Student: What surface does this antibody Fv cover on its target, a type II toxin-antitoxin system RelE/ParE family toxin from Acidobacteriota?

The target sequence is: MRVVFSSAAERDVKRALDFYLDEAGAEVADDFIDCLEAKLDRIKTNPEIYRVVAKDLRRAELDRYPYSIVYRIVNKSLIRVTTVRHHKQHPDFGLRR

The starting design is: VH: QVQLQQSGPELVKPGVSVKISCKASGYFNDYNAFYWVKQRPGQGLEWIGWISPYDGKTKYNEKFKGKATLTADTSSSTASMQLSSLTSEDSAVYFCARMTSSYHNYWGQGTSVTVSS VL: DIVLTQSPASLAVSLGQRATISCRASESVLLFSFNLLNWYQQKPGQPPKLLIYRASKLASGIPARFSGSGSRTDFTLTINPVEADDVATYYCQQSIGSKYTFGSGTKLEIK

Structure prediction before any mutation:
């Protein structure tokens, strides 16, 4: 099972990393990436584990960060991540209030 | 404004331990780690490790495992480094630093440790 | 471990001229599209001062005559024009994998 990111999803990840590098430092940015990769591995292992939330899109929430992976199952061998969406209320949770 | 105040200079004999403190004042985020850096006279900068005051997570440069022990106390905004079994190789200035963001990088004034026989 | 190799070890430059300092990393310091490479200035008896972060971004309060460039493994700090206040030692530093290493330093002098 392969995972590909849309251009929009890549920009979403870059925006999140820019924020964490600016506000917290490299160790938090690394942990964000680890958390993202762990969730992607769960999606790759069981693509249907998260229910459809709109049309053919599914959403998986990250464990420690207020972000969700929005993806679709393109075929038996391919998953496309369409966005990495910040939850509507983006608190500076764990950084500042 | 953010400031880091380190404890004063230490003159010690070989074989003892010393504890250096670093107190942060002003706003900072609990996720912002305290970083420790060693500099011997006339030498470059050497990273020792960092500690997160939020959860106590640490990472050490392998060279300093067993030499340095990092602790932090969120309630007093203070990080400490204990250097054990001191030798002349440990004579240096030790800096603490904090990363509140990538463009804000705060350093303490340094603590001189002199190990004399 | 990522090793940072700076060159030259020392540099003498006339006032008003350009100084160029190189930093080469043994491995890429790229996290996604971000080069986790900083430049510091240190004067005797003082802590390091951040000049450039993420390879090319100017730190707060640093004059625009300091600039950084490069990507992945090859980076350059440029001081143009050099002023008397720039006499110091300069270090590059990387933070990939939350493991921090510094270059060996470059001492800048006025000739």
């Amino acid at each position: 099972m392969r995972v590909v990111f849309s251009s929009a999803a890549e920009r979403d990840v870059k925006r999140a990393l820019d924020f964490y590098l600016d506000e917290a430092g490299a160790e938090v940015a690394d942990d964000f990436i680890d958390c993202l990769e762990a969730k992607l591995d769960r999606i790759k292992t069981n693509p249907e584990i998260y229910r459809v939330v709109a049309k053919d899109l599914r959403r998986a929430e990250l464990d420690r960060y207020p972000y969700s992976i929005v993806y679709r199952i393109v075929n038996k061998s391919l998953i496309r991540v369409t966005t990495v969406r910040h939850h509507k209320q983006h608190p500076d949770f764990g950084l500042r209030r | 404004q953010v400031q880091l105040q380190q404890s004063g200079p230490e003159l010690v004999k070989p074989g003892v331990s010393v504890k250096i403190s670093c107190k942060a004042s002003g706003y900072f985020n609990d996720y912002n780690a305290f970083y420790w850096v060693k500099q011997r006279p006339g030498q470059g900068l050497e990273w020792i490790g960092w500690i997160s005051p939020y959860d106590g997570k640490t990472k050490y440069n392998e060279k300093f495992k067993g030499k340095a022990t990092l602790t932090a106390d969120t309630s007093s905004s203070t990080a400490s480094m204990q250097l054990s079994s001191l030798t002349s190789e440990d004579s240096a200035v030790y800096f603490c630093a904090r990363m509140t963001s990538s463009y804000h990088n705060y350093w303490g004034q340094g603590t001189s440790v002199t190990v004399s026989s | 471990d990522i090793v940072l190799t700076q060159s030259p070890a020392s540099l003498a430059v006339s006032l008003g001229q350009r100084a160029t300092i190189s930093c080469r990393a043994s491995e890429s310091v790229l996290l996604f599209s971000f080069n986790l490479l900083n430049w510091y200035q240190q004067k005797p008896g003082q802590p390091p001062k951040l000049l450039i972060y993420r390879a090319s971004k100017l730190a707060s309060g640093i004059p625009a005559r300091f600039s950084g460039s490069g990507s992945r493994t090859d980076f350059t700090l440029t001081i143009n024009p050099v002023e008397a206040d720039d006499v110091a030692t300069y270090y590059c530093q990387q933070s990939i994998g939350s493991k921090y290493t510094f270059g060996s330093g470059t001492k800048l002098e006025i000739k």

Tutor: It covers a largely helical face, where acidic side chains lie beside a hydrophobic patch, and reaches the C-terminal tail. All structures and outcomes here are computed predictions, so real binding may differ. Numbering runs sequentially along each chain. Binder residues are marked heavy or light, and the rest belong to the target.

Student: With the starting design as the reference, what do heavy S101M and light F32H do?

Tutor: The variant ranks far worse. In the reference, light Phe32 in CDR-L1 rests on target Val13, Lys14 and Leu17, while heavy Ser101 in CDR-H3 grazes Leu21 and Asp22. The more polar histidine may suit that greasy patch poorly, but the variant cannot be placed reliably, and either mutation could be responsible.

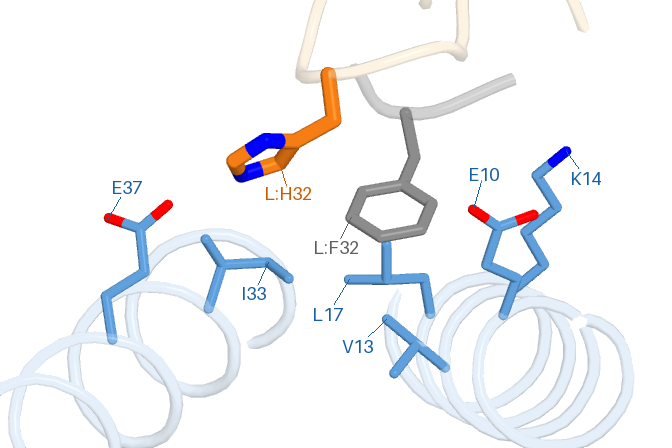
Light F32H near Val13, Lys14 and Leu17, with the old side chain gray, the new one orange and target residues blue. Here and below, any dashes link polar atoms that lie close in one sampled model; the text follows the consensus of the predictions, so the two can differ.

Student: What about heavy A33G with heavy Y35F, in CDR-H1?

Tutor: Predicted binding is weaker. Heavy Tyr35 hydrogen-bonds to target Glu27, which heavy Ala33 only brushes. Phenylalanine keeps the ring but lacks the hydroxyl that donates this bond, and glycine may loosen the loop. Both explanations are inferences, since the variant's position is uncertain.

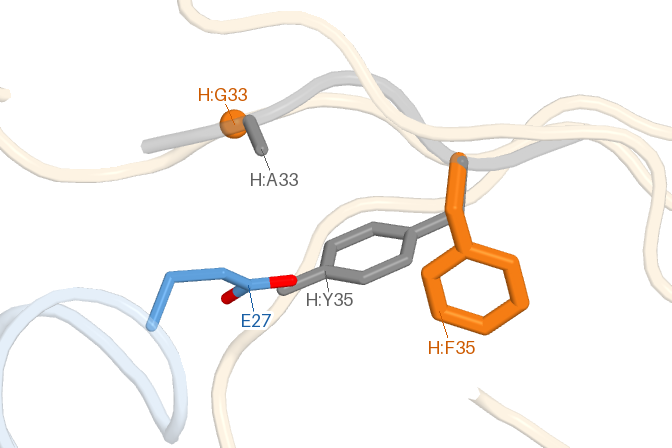
Heavy Y35F and A33G beside target Glu27.

Student: And light G97N with light S98D, in CDR-L3?

Tutor: The predicted effect is strongly negative. Light Ser98 lies against target Glu27 and hydrogen-bonds to Asp30 through both backbone and side chain. No dependable arrangement emerges for the variant, but an aspartate between two carboxylates would plausibly be repelled. The asparagine's share is unknown.

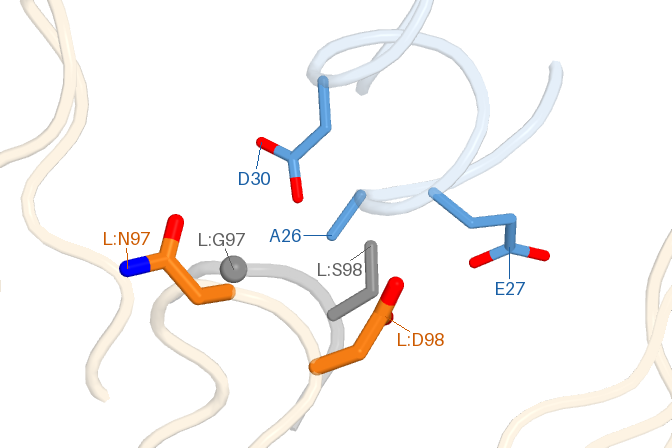
Light S98D and G97N, laid onto the reference pose near target Ala26, Glu27 and Asp30.

Student: How do heavy N32G and light F34D fare?

Tutor: They rank worse. Heavy Asn32 hydrogen-bonds to the backbone of target Glu23 and Ala24, whereas glycine merely skims Ala26. Light Phe34 covers Lys14, Leu17, Asp18 and Leu21, whereas aspartate makes no lasting contact, perhaps because its charge suits neither the leucines nor Asp18. The binder also shifts, losing contacts such as heavy Tyr31 against Leu95.

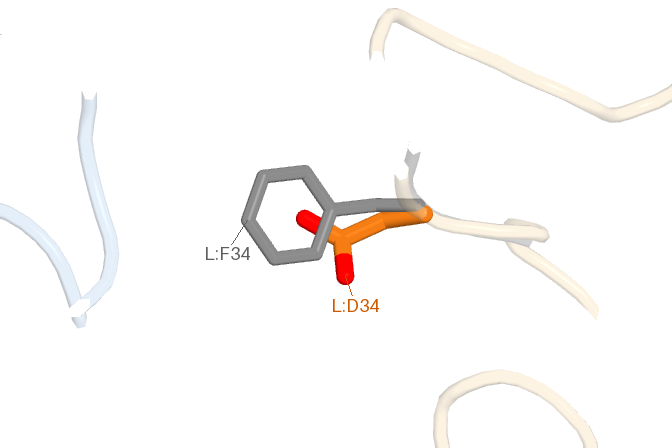
Light F34D, with the old binder laid onto the new pose and no target residue close enough to draw.

Student: What happens with heavy Y31D and heavy S101A?

Tutor: Predicted binding is greatly reduced. Heavy Tyr31 lies on Gly94 and Leu95 in the target's tail, and aspartate would replace that broad ring with a small charged group. Alanine removes the heavy Ser101 hydroxyl near Asp22. Either could matter, and the new contacts are too uncertain to read.

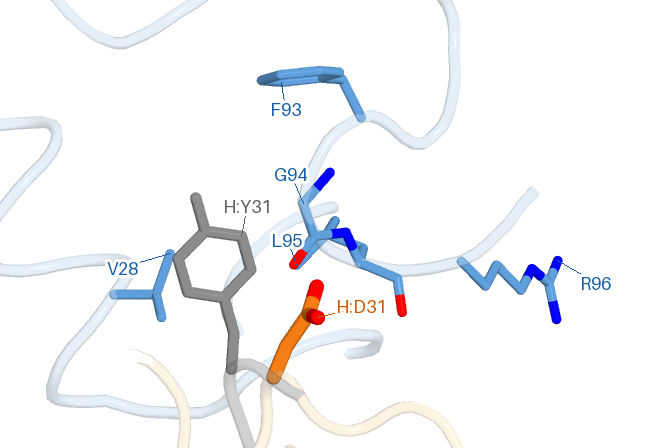
Heavy Y31D, laid onto the reference pose near target Gly94 and Leu95.

Student: Suppose heavy Y35A is paired with light F34W?

Tutor: That ranks far worse, with no trustworthy placement. Alanine cannot make heavy Tyr35's hydrogen bond to target Glu27. Tryptophan keeps light position 34 aromatic, but its extra bulk might crowd the helix around Leu17 and Asp18.

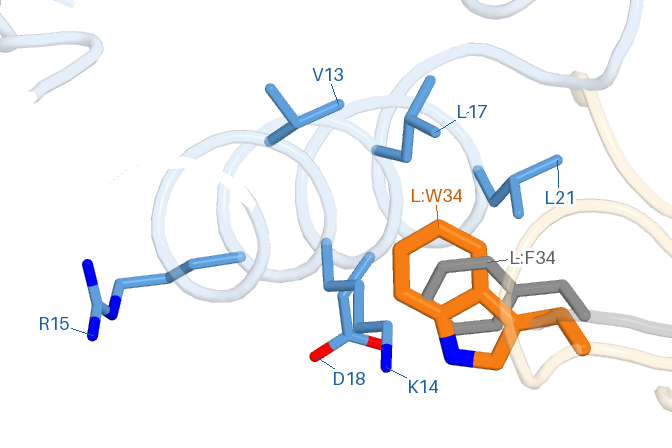
Light F34W, laid onto the reference pose near target Lys14, Leu17, Asp18 and Leu21.

Student: What do light S98N and light Y100F give?

Tutor: A negative predicted effect. Asparagine may be too long to reproduce light Ser98's bonds to target Asp30, and phenylalanine removes a hydroxyl from light Tyr100, which sits at the edge of Ala26 and Glu27. The variant's docking is unresolved, so these remain possibilities.

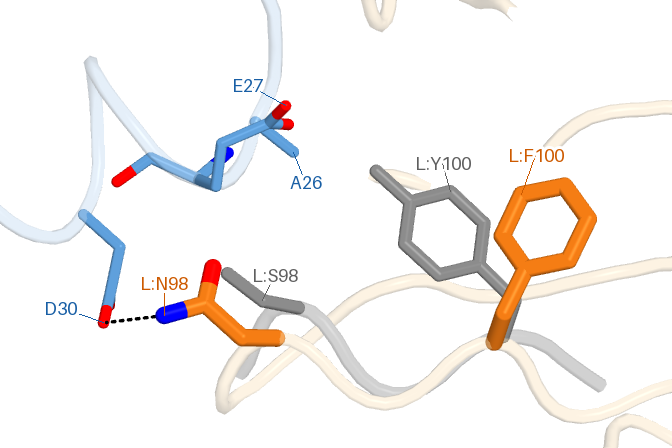
Light S98N and Y100F near target Ala26, Glu27 and Asp30.

Student: And heavy Y35E together with light G97N?

Tutor: Predicted binding is much weaker. Glutamate puts a negative charge where tyrosine donates a hydrogen bond to target Glu27, which suggests repulsion. Light Gly97 only just reaches Asp30, but without a reliable model of this complex, its replacement cannot be assumed harmless.

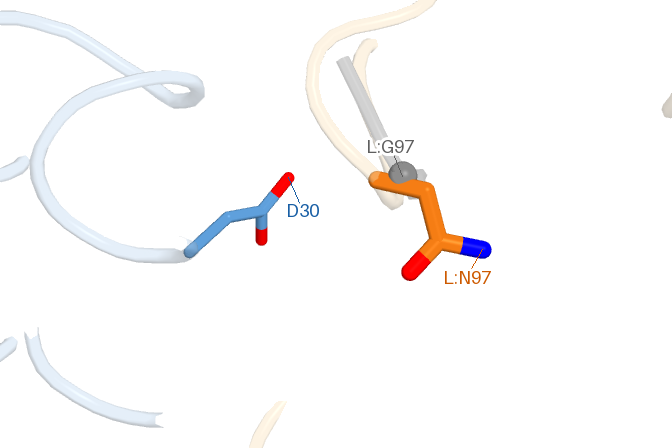
Light G97N, laid onto the reference pose beside target Asp30.

Student: How about heavy Y27H and heavy D30F?

Tutor: The pair ranks worse, so the starting design remains the reference. Heavy Tyr27 leans on target Arg96, and histidine offers a smaller ring for that contact. Heavy Asp30 has no stable partner and the variant has no clear placement, so the contacts say little about the phenylalanine.

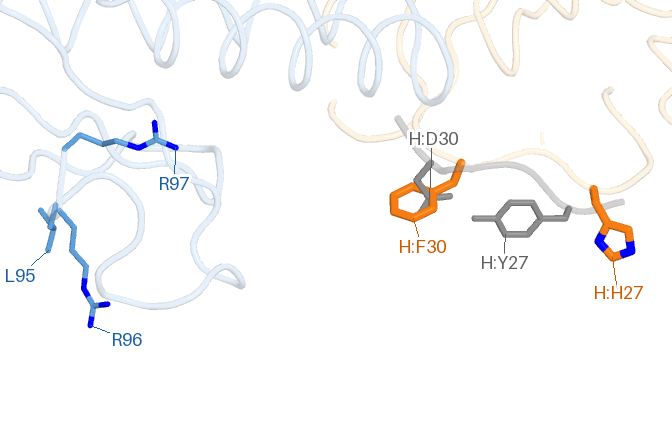
Heavy Y27H and D30F near target Leu95, Arg96 and Arg97.

Student: What comes of light F32Y with light F34V?

Tutor: Predicted binding is much stronger, and this variant becomes the reference. Light Phe32 touches target Val13, Lys14 and Leu17; the tyrosine instead nestles against Phe5, Val13, Ile33 and Leu36 and hydrogen-bonds to Glu37. Light Val34 keeps Lys14 and Leu17 but gives up Asp18 and Leu21.

Nearby, light Leu31 gains Leu17, light Ser33 bonds to Glu10 and light Arg54 meets Leu21, although heavy Tyr103 leaves Asp22. The smaller valine may let the loop settle so that tyrosine reaches the hydrophobic patch, but neither mutation is tested alone.

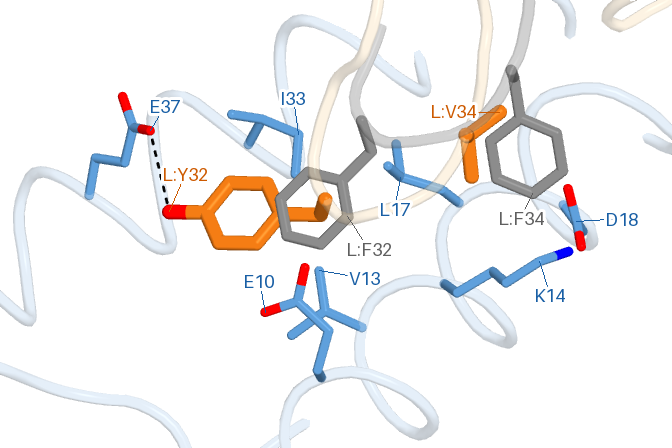
Light F32Y and F34V among target Val13, Lys14, Leu17, Ile33 and Glu37.

Student: What does light G97R do on that background?

Tutor: It ranks better and is carried forward. Where glycine scarcely meets target Asp30, arginine forms salt bridges with Asp30, Asp34 and Glu37. The gain belongs to this single mutation, probably because a long, positive side chain complements that row of acids along the helix.

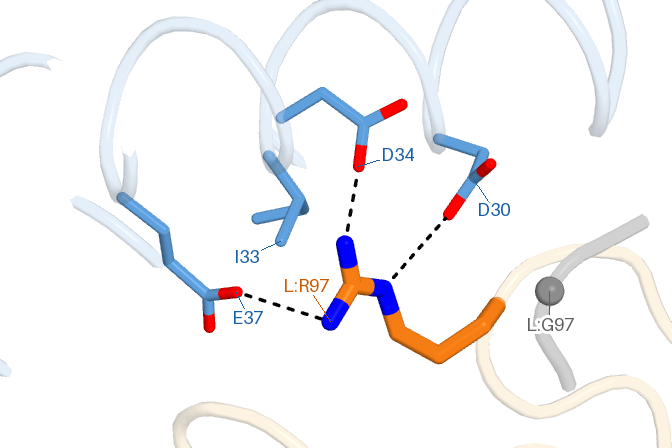
Light G97R with target Asp30, Ile33, Asp34 and Glu37.

Student: And heavy Y31F with heavy A33I?

Tutor: The predicted effect is large and negative. In the current reference, heavy Ala33 sits against target Glu27 and bonds to it through its backbone. Isoleucine retains only a faint contact, perhaps because its branched side chain does not fit. Heavy Tyr31 by now just grazes Ala24, Glu27 and Val28, and phenylalanine settles on Ala24. Elsewhere, heavy Lys59 loses a salt bridge to Asp30, and light Ser33 its bonds to Glu10.

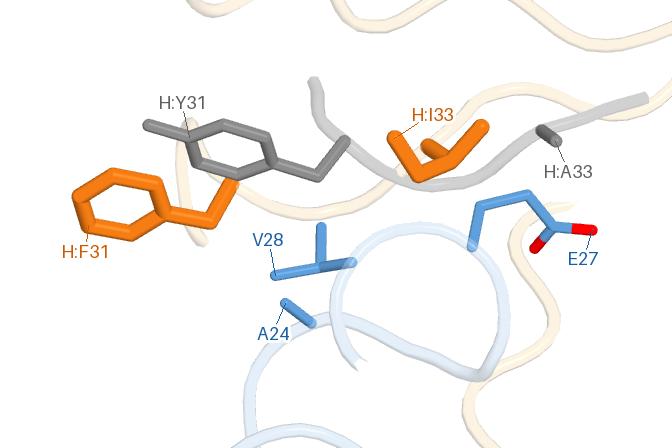
Heavy Y31F and A33I near target Ala24, Glu27 and Val28.

Student: What follows from heavy S102N and light S33Q?

Tutor: Predicted binding is essentially unchanged, and the reference stays. Heavy Ser102's hydrogen bond to target Asp22 becomes one between backbones. Light Gln33 loses serine's backbone bond to Glu10, but still bonds to that residue and rests on Lys14. These polar swaps keep the same partners, which may explain the tie.

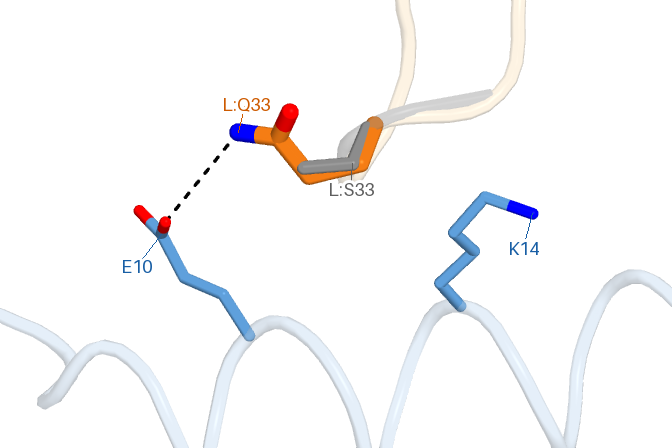
Light S33Q beside target Glu10 and Lys14.

Student: What about light S98A alone?

Tutor: It ranks far worse, and the binder can no longer be positioned with confidence. Light Ser98 touches target Asp30 and hydrogen-bonds to it. Alanine removes only the hydroxyl, so that bond is probably important. This fits the earlier aspartate and asparagine variants, although both carry another mutation.

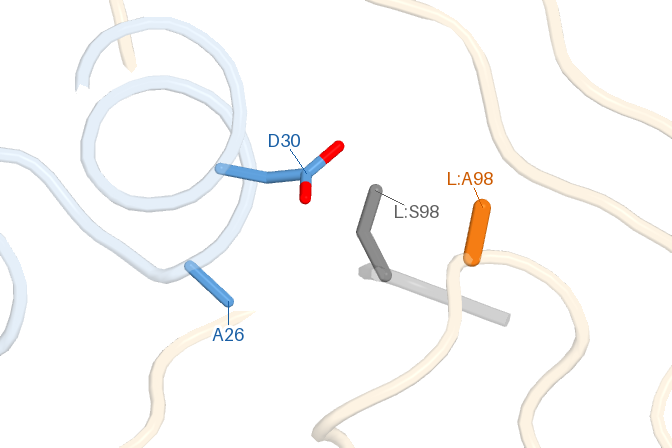
Light S98A, laid onto the reference pose near target Ala26 and Asp30.

Student: How do heavy M99T and light S33L compare?

Tutor: Predicted binding is improved, making this the reference. Light Leu33 trades serine's hydrogen bonds to target Glu10 for packing along Glu10, Arg11 and Lys14, plausibly against the nonpolar stems of those charged residues. Heavy Ser102 gains a backbone bond with Asp22 and heavy Tyr103 meets Leu21, while light Tyr32 loses its bond to Glu37. Neither methionine nor threonine at heavy position 99 steadily touches the target, but an indirect effect on CDR-H3 is possible, so the credit stays with the pair.

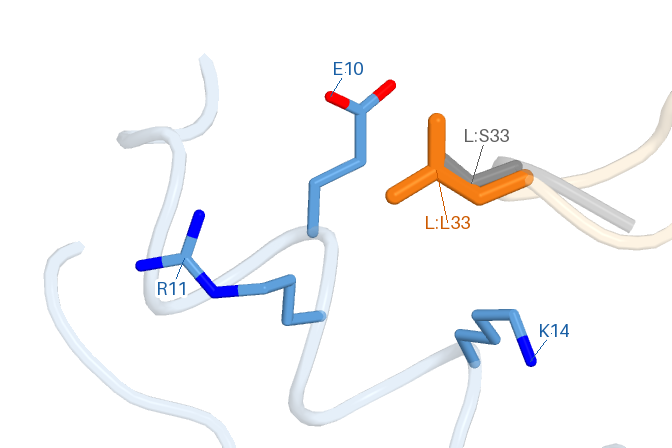
Light S33L alongside target Glu10, Arg11 and Lys14.

Student: And heavy D55N, in CDR-H2?

Tutor: It ranks about the same and is not kept. Neither side chain has a persistent target contact, so removing this charge seems to matter little. Heavy Tyr35 loses its packing against Glu27, without an evident cost.

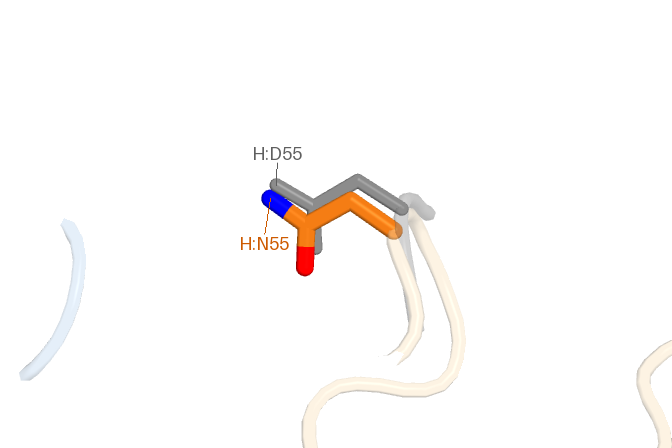
Heavy D55N, with no target residue near enough to be drawn.

Student: Which design is best overall?

Tutor: The one carrying heavy M99T and light F32Y, S33L, F34V and G97R. It ranks far better than the start, and its interface is predicted with confidence.

Its sequence is: VH: QVQLQQSGPELVKPGVSVKISCKASGYFNDYNAFYWVKQRPGQGLEWIGWISPYDGKTKYNEKFKGKATLTADTSSSTASMQLSSLTSEDSAVYFCARTTSSYHNYWGQGTSVTVSS VL: DIVLTQSPASLAVSLGQRATISCRASESVLLYLVNLLNWYQQKPGQPPKLLIYRASKLASGIPARFSGSGSRTDFTLTINPVEADDVATYYCQQSIRSKYTFGSGTKLEIK

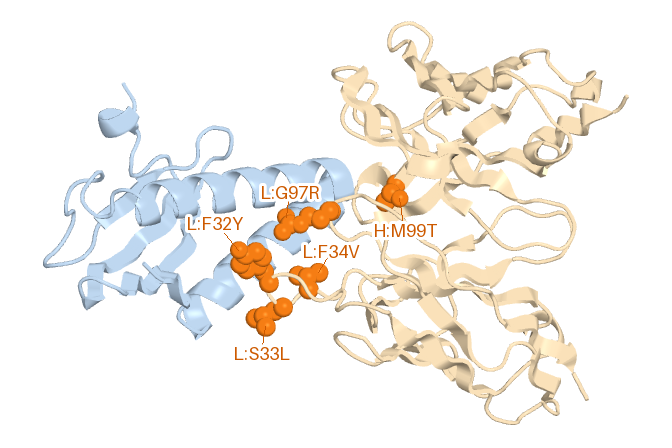
The whole final complex, with the target pale blue, the binder pale orange and side chains that differ from the start as orange spheres.

Student: So what does this target want from a binder?

Tutor: The predictions favor a hydrophobic CDR-L1: light Tyr32 against target Phe5, Val13, Ile33 and Leu36, light Leu31 and a compact light Val34 on Leu17, and light Leu33 along Glu10, Arg11 and Lys14.

For the surrounding acids, they favor positive charges and hydrogen-bond donors. Light Arg97 pairs with Asp34 and Glu37, light Arg54 with Asp18 and Asp22, and heavy Lys59 with Asp30. Light Ser98 offers a small hydroxyl to Asp30, while heavy Tyr35 and light Tyr100 bond to Glu27, with the small heavy Ala33 close by.

They argue against removing those hydroxyls, placing acids opposite Glu27 or Asp30, enlarging heavy Ala33, or putting aspartate or tryptophan at light position 34. The evidence is most direct for light Arg97 and light Ser98, since the other preferences rest on paired mutations or modelled contacts alone.